A histidine on a surface loop is the most distinctive residue of this site, a polar ring right next to a leucine and close to a mostly nonpolar patch with charged edges. The target is the UPF0340 protein SAMN05421791_1048 from Bacillota, or possibly one domain of it, and the binder is a helical minibinder of 76 residues. Every structure and binding effect here is computed rather than measured, and may be mistaken.

Target sequence: MDIEFEIDALMEEVEDLFHDKVTQDDIFVLGCSTSEIAGGRIGKASRPEFGMLLVKALVEKTKKLNLFLAVQGCEHINRSLVIERKAAIKYDLEIVSVIPALHAGGGAAVAAYQLFEDPVMVEFVSASAGIDIGETHIGMHIKHVQIPVRFEKNQLGFARVNGLSSRPKLIGGERAQYSH

Starting binder: GSEVKLAKAFLEFMTKYMKANGVEDSEQLKKLEKKLKEVIEAAEEGDEDAEEKLEAVREEFDEYAEEVQEKRRRRQ

Predicted complex (target, then binder):
Amino acid sequence: MDIEFEIDALMEEVEDLFHDKVTQDDIFVLGCSTSEIAGGRIGKASRPEFGMLLVKALVEKTKKLNLFLAVQGCEHINRSLVIERKAAIKYDLEIVSVIPALHAGGGAAVAAYQLFEDPVMVEFVSASAGIDIGETHIGMHIKHVQIPVRFEKNQLGFARVNGLSSRPKLIGGERAQYSH
Amino acid sequence: GSEVKLAKAFLEFMTKYMKANGVEDSEQLKKLEKKLKEVIEAAEEGDEDAEEKLEAVREEFDEYAEEVQEKRRRRQ
């Protein structure tokens, strides 16, 4: 498994697939299970080095796209997210007291907490887009209506890669106008 | 090449994690760091066993991290 090469390819595809689906200062969510990348073997330690490499690459890519990155923690911390304080302030998100730990947060969330300039934890976000690596189920943090984004390279290691974007809800009825 | 980058990423993660937990000066962390630097050298030299050696360090780190987290939980 050449995880570096796979991450580089994934980052190219993230840019290609999302550049026209997001706007400046939108939130982009990462959900990631590092053990699923390694094959989901029972009893294996988490792979925080995968989290480090992946989060570093996404910090760089989301900066290029002018997005805020939010990294989802595991269910042991209610899937709360690591985000930069400035993003939490911008969107008036409640900062919560938990911090991610390796065994209660996951390797990607801990890596984000290590790598972000001024990390905080928030309970929820309302994100425009995101990727889910290892079926961590990021949809709770993506704006309704969610639209699947299909990756050509739909695996990272052994983990499935799924993307989501969103579109505005259609509000109104039979006589409503939705374009000019 | 991939094992070298993975081992270096692991070293960075471990160092930062243990510093955040106040155990950056522990003898156990120093032992793990030494082992991991040896893994990095082995991987740079193309040692066929580098991946197995990295896995062994990863397992030892996981046990120590769990121990550290348990101690902190008891003091909360």

At the start, binder helix 1 lies across the target's helices. Binder L6, A9 and F10 gather around target E49, while binder F13 and Y17 reach target L102 and V110. Binder K5 and E12 form salt bridges with target E4 and K56. From binder helix 3, R58 pairs with target E49, F61 rests against target L102, and D62 and E66 meet the histidine, target H103. Each mutant is built on the working design, the best so far, and compared with it. All substitutions are in the binder.

## Mutant 1: K16A and E66G

With K16A and E66G installed, the binder is predicted to be inferior. In helix 1, alanine keeps the lysine's contact with target Q114. In helix 3, the glutamate lay against target H103, which glycine hardly reaches. Glycine also tends to loosen a helix, a plausible cost here, but the two substitutions cannot be judged separately. The starting binder remains the working design.

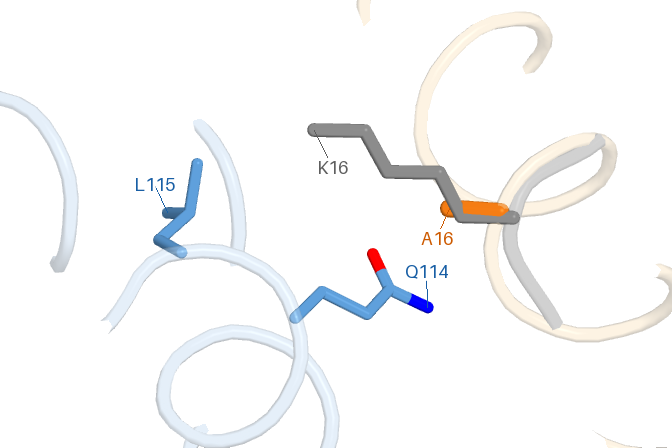
K16A beside target Q114 and L115, with the old side chain in gray, the new one in orange and the target's residues in blue. These views use one predicted model apiece and draw its polar contacts as dashes; some don't hold up in repeat predictions, and the text doesn't count them.

## Mutant 2: L36I

Upon L36I, the complex is predicted to form about as readily as before. Position 36 is in helix 2, and neither leucine nor its isomer has a lasting contact with the target. Binder L6 picks up target L53, with no evident benefit. A conservative swap away from the interface appears to matter little, and L36 stays.

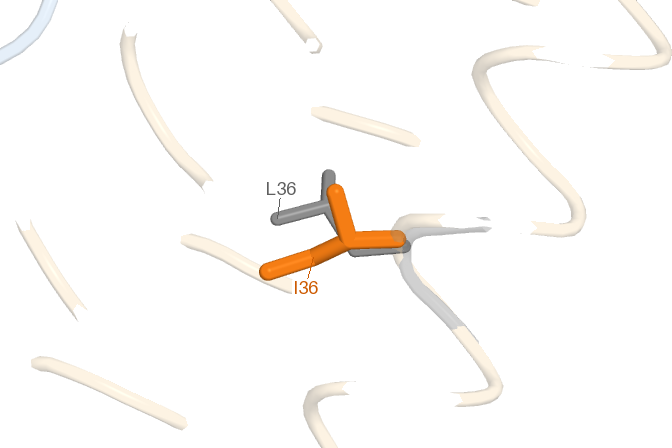
L36I, with no target residue near enough to be drawn.

## Mutant 3: K16N

The modelled interface after K16N is plausibly as stable as before. Asparagine stays against target Q114 and adds a hydrogen bond to it. Elsewhere, binder L6 meets target L53 and binder Q69 meets target H103, while binder D62 loses its hydrogen bond to that histidine. The changes may offset one another, and position 16 does not seem to need a positive charge. K16 is retained.

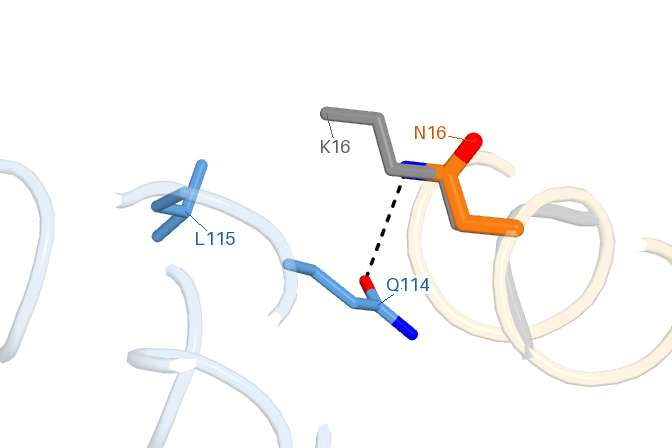
K16N next to target Q114 and L115.

## Mutant 4: F10N and F61N

Against the working design, the F10N and F61N mutant loses heavily on predicted affinity. Binder F10 covered target P48 and E49; asparagine hydrogen-bonds to E49 but gives up the proline. Binder F61 leaned on target L102, and its replacement has no lasting contact. Trading both rings for small amides probably strips nonpolar surface from the interface and perhaps from the binder's own core. The share of each is unknown, and neither is kept.

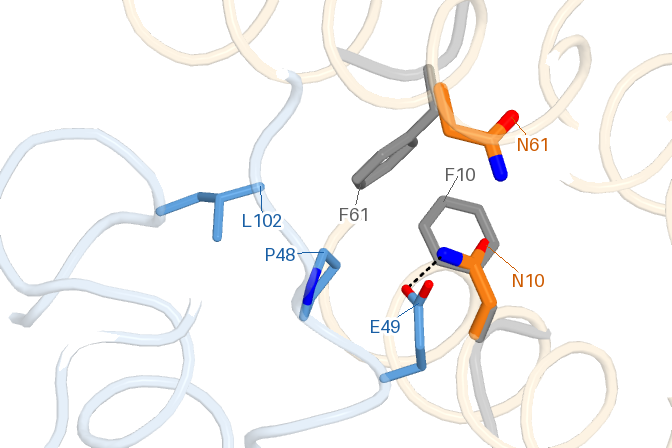
F10N and F61N with target P48, E49 and L102.

## Mutant 5: D62E

With D62E, the modelled complex seems just as tightly bound. The aspartate in helix 3 hydrogen-bonded to target H103, whereas the longer glutamate only grazes target A45 and S46. Binder Q69 moves against H103 and binder L6 against target L53. The lost bond appears dispensable, or else these contacts make up for it. The working design keeps D62.

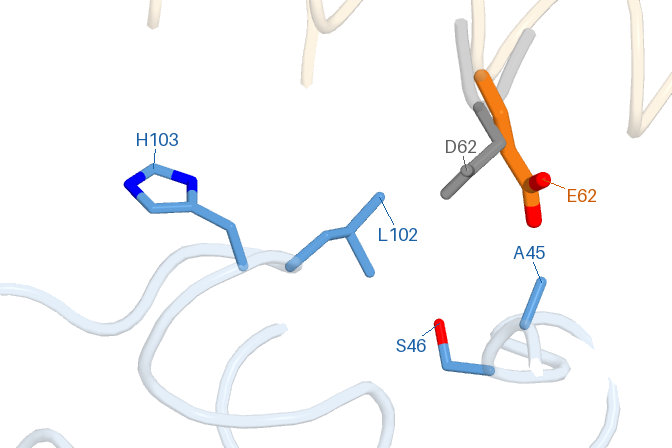
D62E among target A45, S46, L102 and H103.

## Mutant 6: E66D and Q69H

With E66D and Q69H installed, the binder is expected to be about equivalent. The shorter aspartate at 66 no longer reaches target H103. A turn further along helix 3, glutamine only brushed target A101, H103 and A104, and the new histidine settles against H103. Binder D62 loses its hydrogen bond as well. One contact with the target histidine may be standing in for another, and the pair is not adopted.

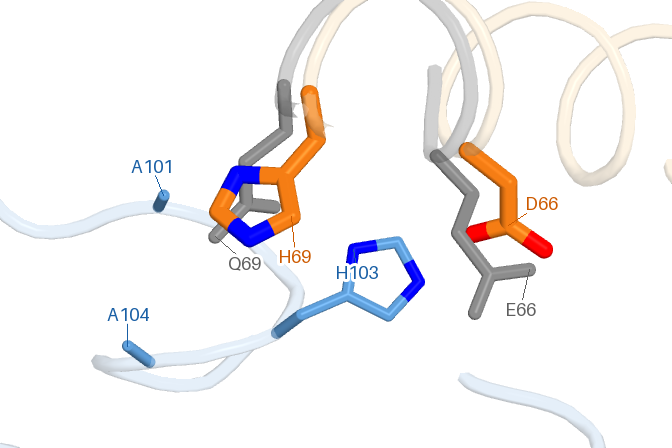
Q69H and E66D near target A101, H103 and A104.

## Mutant 7: A9D and F10W

Upon A9D and F10W, the complex is predicted to form far less readily. Binder A9 sat against target E49 and L53, and F10 against target P48 and E49. The mutant cannot be placed on the target reliably, so its contacts are unknown. Aspartate would bring a negative charge close to E49, and tryptophan may be too large for its space. Either could be responsible, and both are dropped.

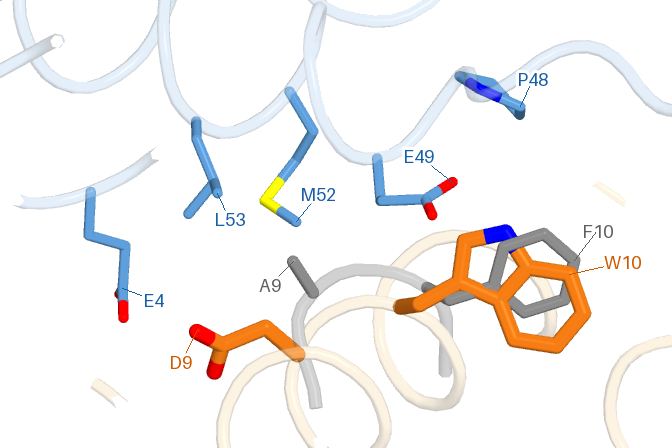
A9D and F10W with target E4, P48, E49, M52 and L53.

## Mutant 8: F10L

The modelled interface after F10L is plausibly more stable. Leucine only skims target P48 and E49, where phenylalanine made full contact, and neighboring binder A9 gains target M52. A smaller side chain that is still nonpolar may let helix 1 seat better. The contacts alone do not establish this, since A9 also reaches M52 in mutant 4, which fares badly. F10L enters the working design.

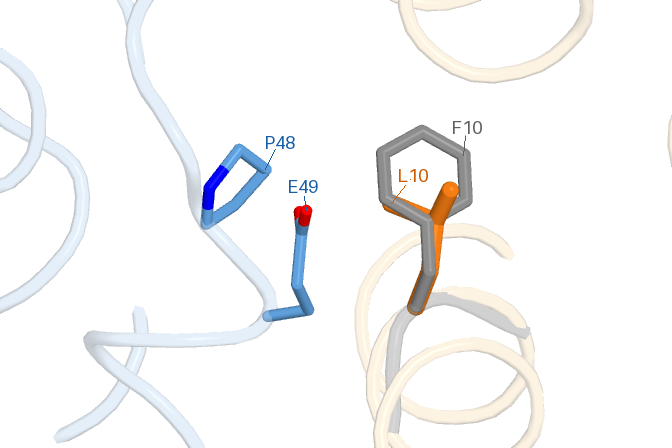
F10L facing target P48 and E49.

## Mutant 9: A65H

Against the new working design, the A65H mutant loses on predicted affinity. The alanine in helix 3 lay just within reach of target L102 and H103. Histidine presses on L102 and hydrogen-bonds to H103, and further contacts appear, including hydrogen bonds from binder S2 to target D2 and from binder Q69 to H103.

Helix 1 loses ground, however. Binder Y17 gives up its hydrogen bond to the backbone of target L102, binder F13 leaves target A111, and binder A9 leaves target M52. The added bulk may lever the binder out of its better seat, so that local gains cost more elsewhere. A65 stays.

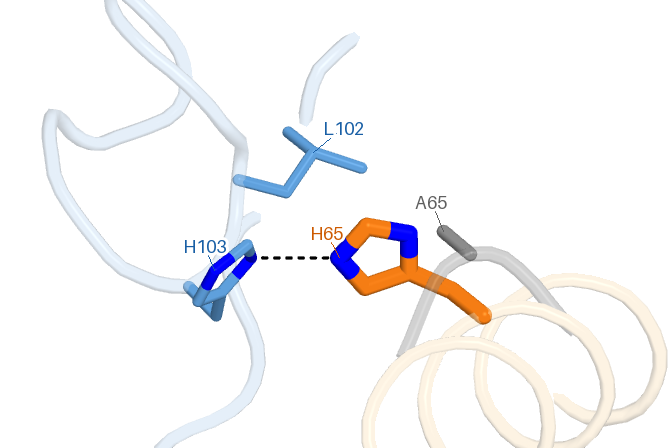
A65H beside target L102 and H103.

## Mutant 10: A65I and E66L

With A65I and E66L, the modelled complex seems more loosely bound. Isoleucine makes only glancing contact with target L102, and leucine fails to keep the glutamate's contact with target H103. Binder F61 comes away from L102, while binder A9 and F13 again lose target M52 and A111. The echo of mutant 9 suggests crowding at position 65, although E66L may contribute. Neither is carried forward.

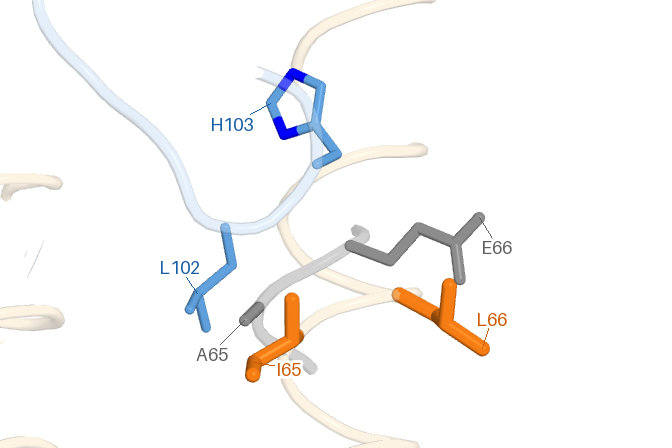
A65I and E66L near target L102 and H103.

## Mutant 11: E66Q

With E66Q installed, the binder is predicted to be roughly equivalent. Glutamine has nearly the shape of glutamate and lies against target H103 in the same way. A backbone hydrogen bond between binder D62 and H103 disappears without apparent cost. The charge at position 66 seems unnecessary, and the working design is unchanged.

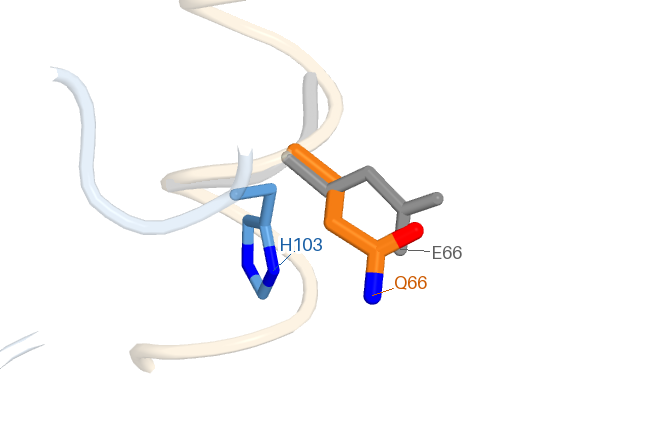
E66Q alongside target H103.

## Mutant 12: K5T

Upon K5T, the complex is expected to form about as readily. The lysine, near the start of helix 1, made a salt bridge with target E4. Threonine replaces it with a hydrogen bond and also touches target L53. A salt bridge at the edge of an interface competes with water, which may be why the exchange is even. K5 remains.

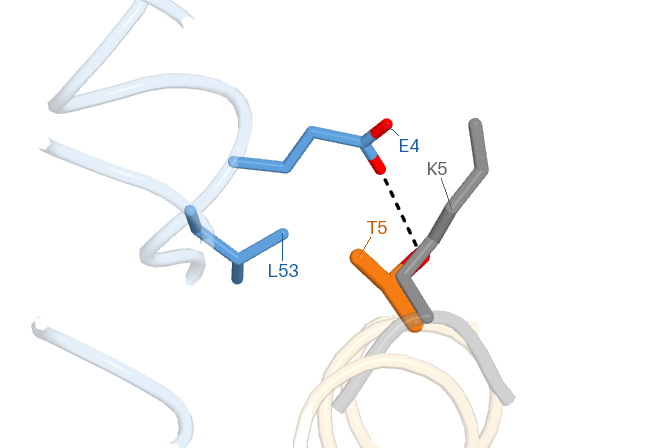
K5T with target E4 and L53.

## Mutant 13: A9Y

The modelled interface after A9Y is plausibly less stable. Alanine already touches target E49, M52 and L53, and tyrosine keeps these while extending to target K56. The added contact therefore does not explain the result. A likely reading is that the helices approach closely here, leaving room for a methyl group but fitting a ring poorly. The working design keeps A9.

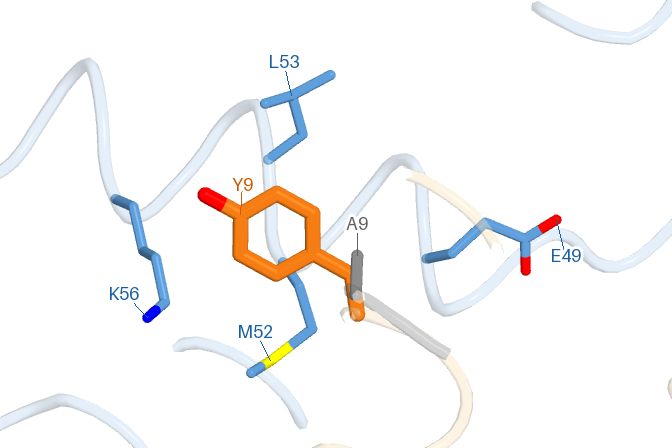
A9Y among target E49, M52, L53 and K56.

## Mutant 14: E51R

Against the working design, the E51R mutant ties on predicted affinity. The glutamate in helix 3 formed a salt bridge with target R41, and arginine makes no lasting contact. Since even reversing the charge has little effect, this outlying pair probably contributes little. E51R is not adopted.

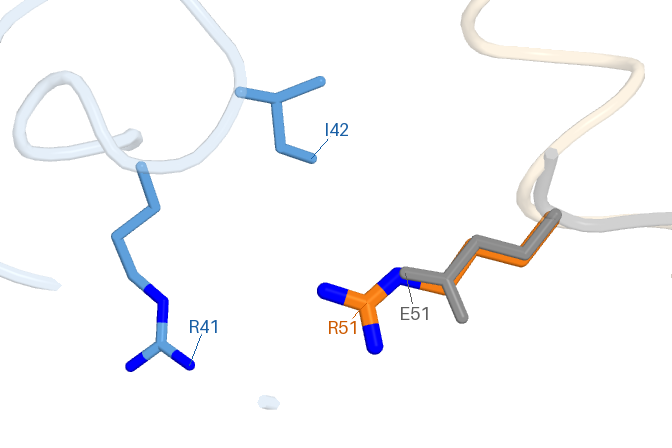
E51R near target R41 and I42.

## Mutant 15: K5I

With K5I, the modelled complex seems just as tightly bound. Isoleucine lies against target E4 and L53 but can form neither the lysine's salt bridge nor threonine's hydrogen bond. Nonpolar contact may compensate, or the position may simply carry little weight. Lysine stays.

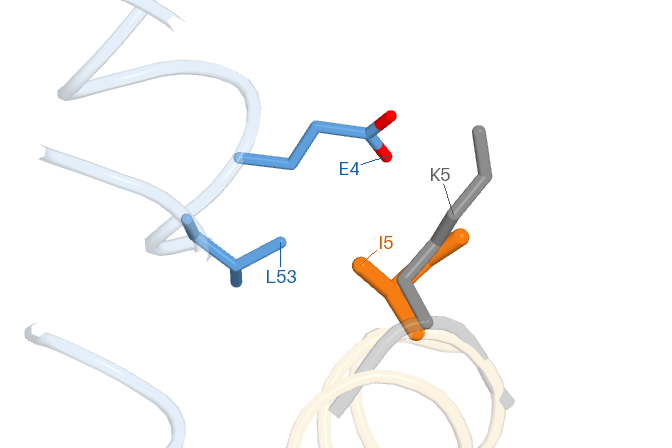
K5I with target E4 and L53.

## Mutant 16: A9M and E12A

With A9M and E12A installed, the binder is predicted to be far inferior. Methionine touches the same target residues as alanine did, E49, M52 and L53. One turn along helix 1, alanine at 12 abandons both the contact with target M52 and the salt bridge to target K56. Binder F13 also loses target A111. Crowding at 9 would agree with mutant 13, and the lost salt bridge may add to it, but E12A is never tested alone. Both are discarded.

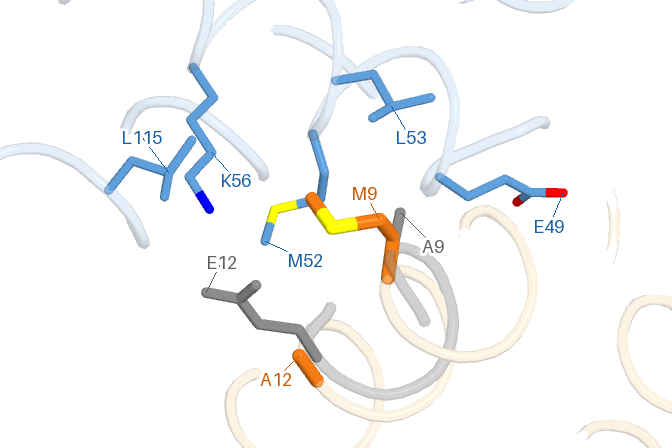
A9M and E12A with target E49, M52, L53, K56 and L115.

## Mutant 17: K5N

Upon K5N, the complex is predicted to form about as readily as before. Asparagine stays against target E4 and hydrogen-bonds to it in place of the salt bridge, while binder L6 slips off target I3. Charged, polar and nonpolar side chains all fare alike at position 5, which suggests a tolerant edge of the site. K5 is kept.

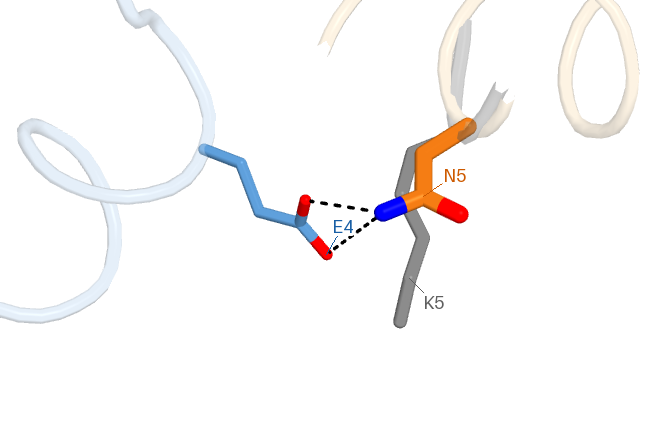
K5N next to target E4.

## Mutant 18: E55A and Q69E

The modelled interface after E55A and Q69E is plausibly more stable. Alanine at 55, in helix 3, gives up a salt bridge with target R41. In the working design, binder Q69 already lay against target A101 and H103 and hydrogen-bonded to the H103 backbone. Glutamate preserves this and adds hydrogen bonds to the backbone of target L102 and the H103 side chain. Meanwhile binder E66 leaves H103, binder D62 loses its backbone bond to it, and binder L6 leaves target I3.

A carboxylate is a good acceptor for backbone NH groups and a histidine ring, so a firmer hold on the loop is a reasonable explanation. Alanine's preference for helices could also help, and neither substitution is tested alone. Both are carried forward.

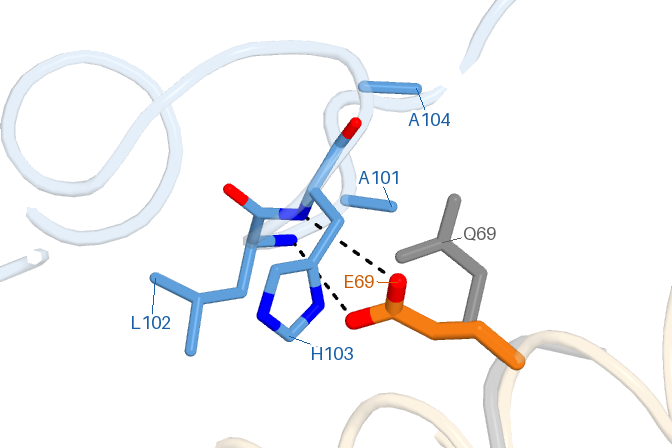
Q69E beside target A101, L102, H103 and A104.

## What the target wants

The best design overall is mutant 18, which carries F10L, E55A and Q69E and is predicted to bind better than the starting binder, with a confidently modelled interface.

Final binder: GSEVKLAKALLEFMTKYMKANGVEDSEQLKKLEKKLKEVIEAAEEGDEDAEEKLAAVREEFDEYAEEVEEKRRRRQ

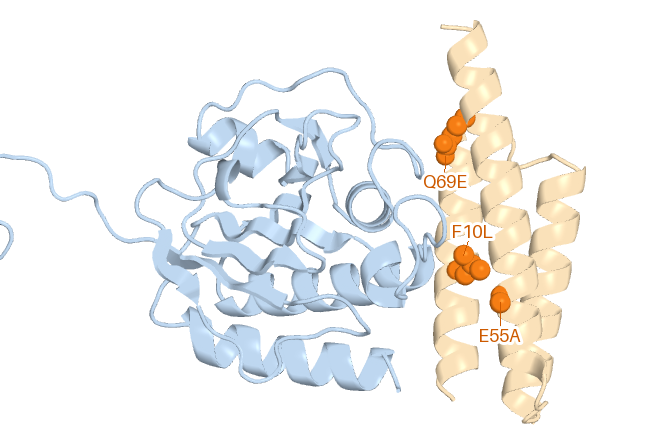
The whole final complex, with the target in pale blue, the binder in pale orange and the side chains that differ from the start as orange spheres.

The predictions favor a binder whose helix 1 sits close to the target, with small alanine at 9 against target E49, M52 and L53, and leucine rather than phenylalanine at 10. Binder F13 covers the patch around target M52, L102, V110 and A111, and binder Y17 hydrogen-bonds to the backbone of target L102. Binder L6 meets target E49 and F50, and binder R58 pairs with E49. These four are never varied, so their value is inferred from contacts. Binder E12, opposite target K56, and F61, against target L102, look worth keeping, though each is changed only together with another residue.

At the target's histidine loop, the predictions favor alanine at binder position 65 and, with E55A alongside, a glutamate at 69 to accept hydrogen bonds. Binder positions 5, 16, 51, 62 and 66 tolerate some change, and the outlying salt bridges to target E4 and R41 appear optional. The changes to avoid are added bulk at 9 or 65, small polar residues in place of both nonpolar ones at 10 and 61, and possibly glycine within helix 3.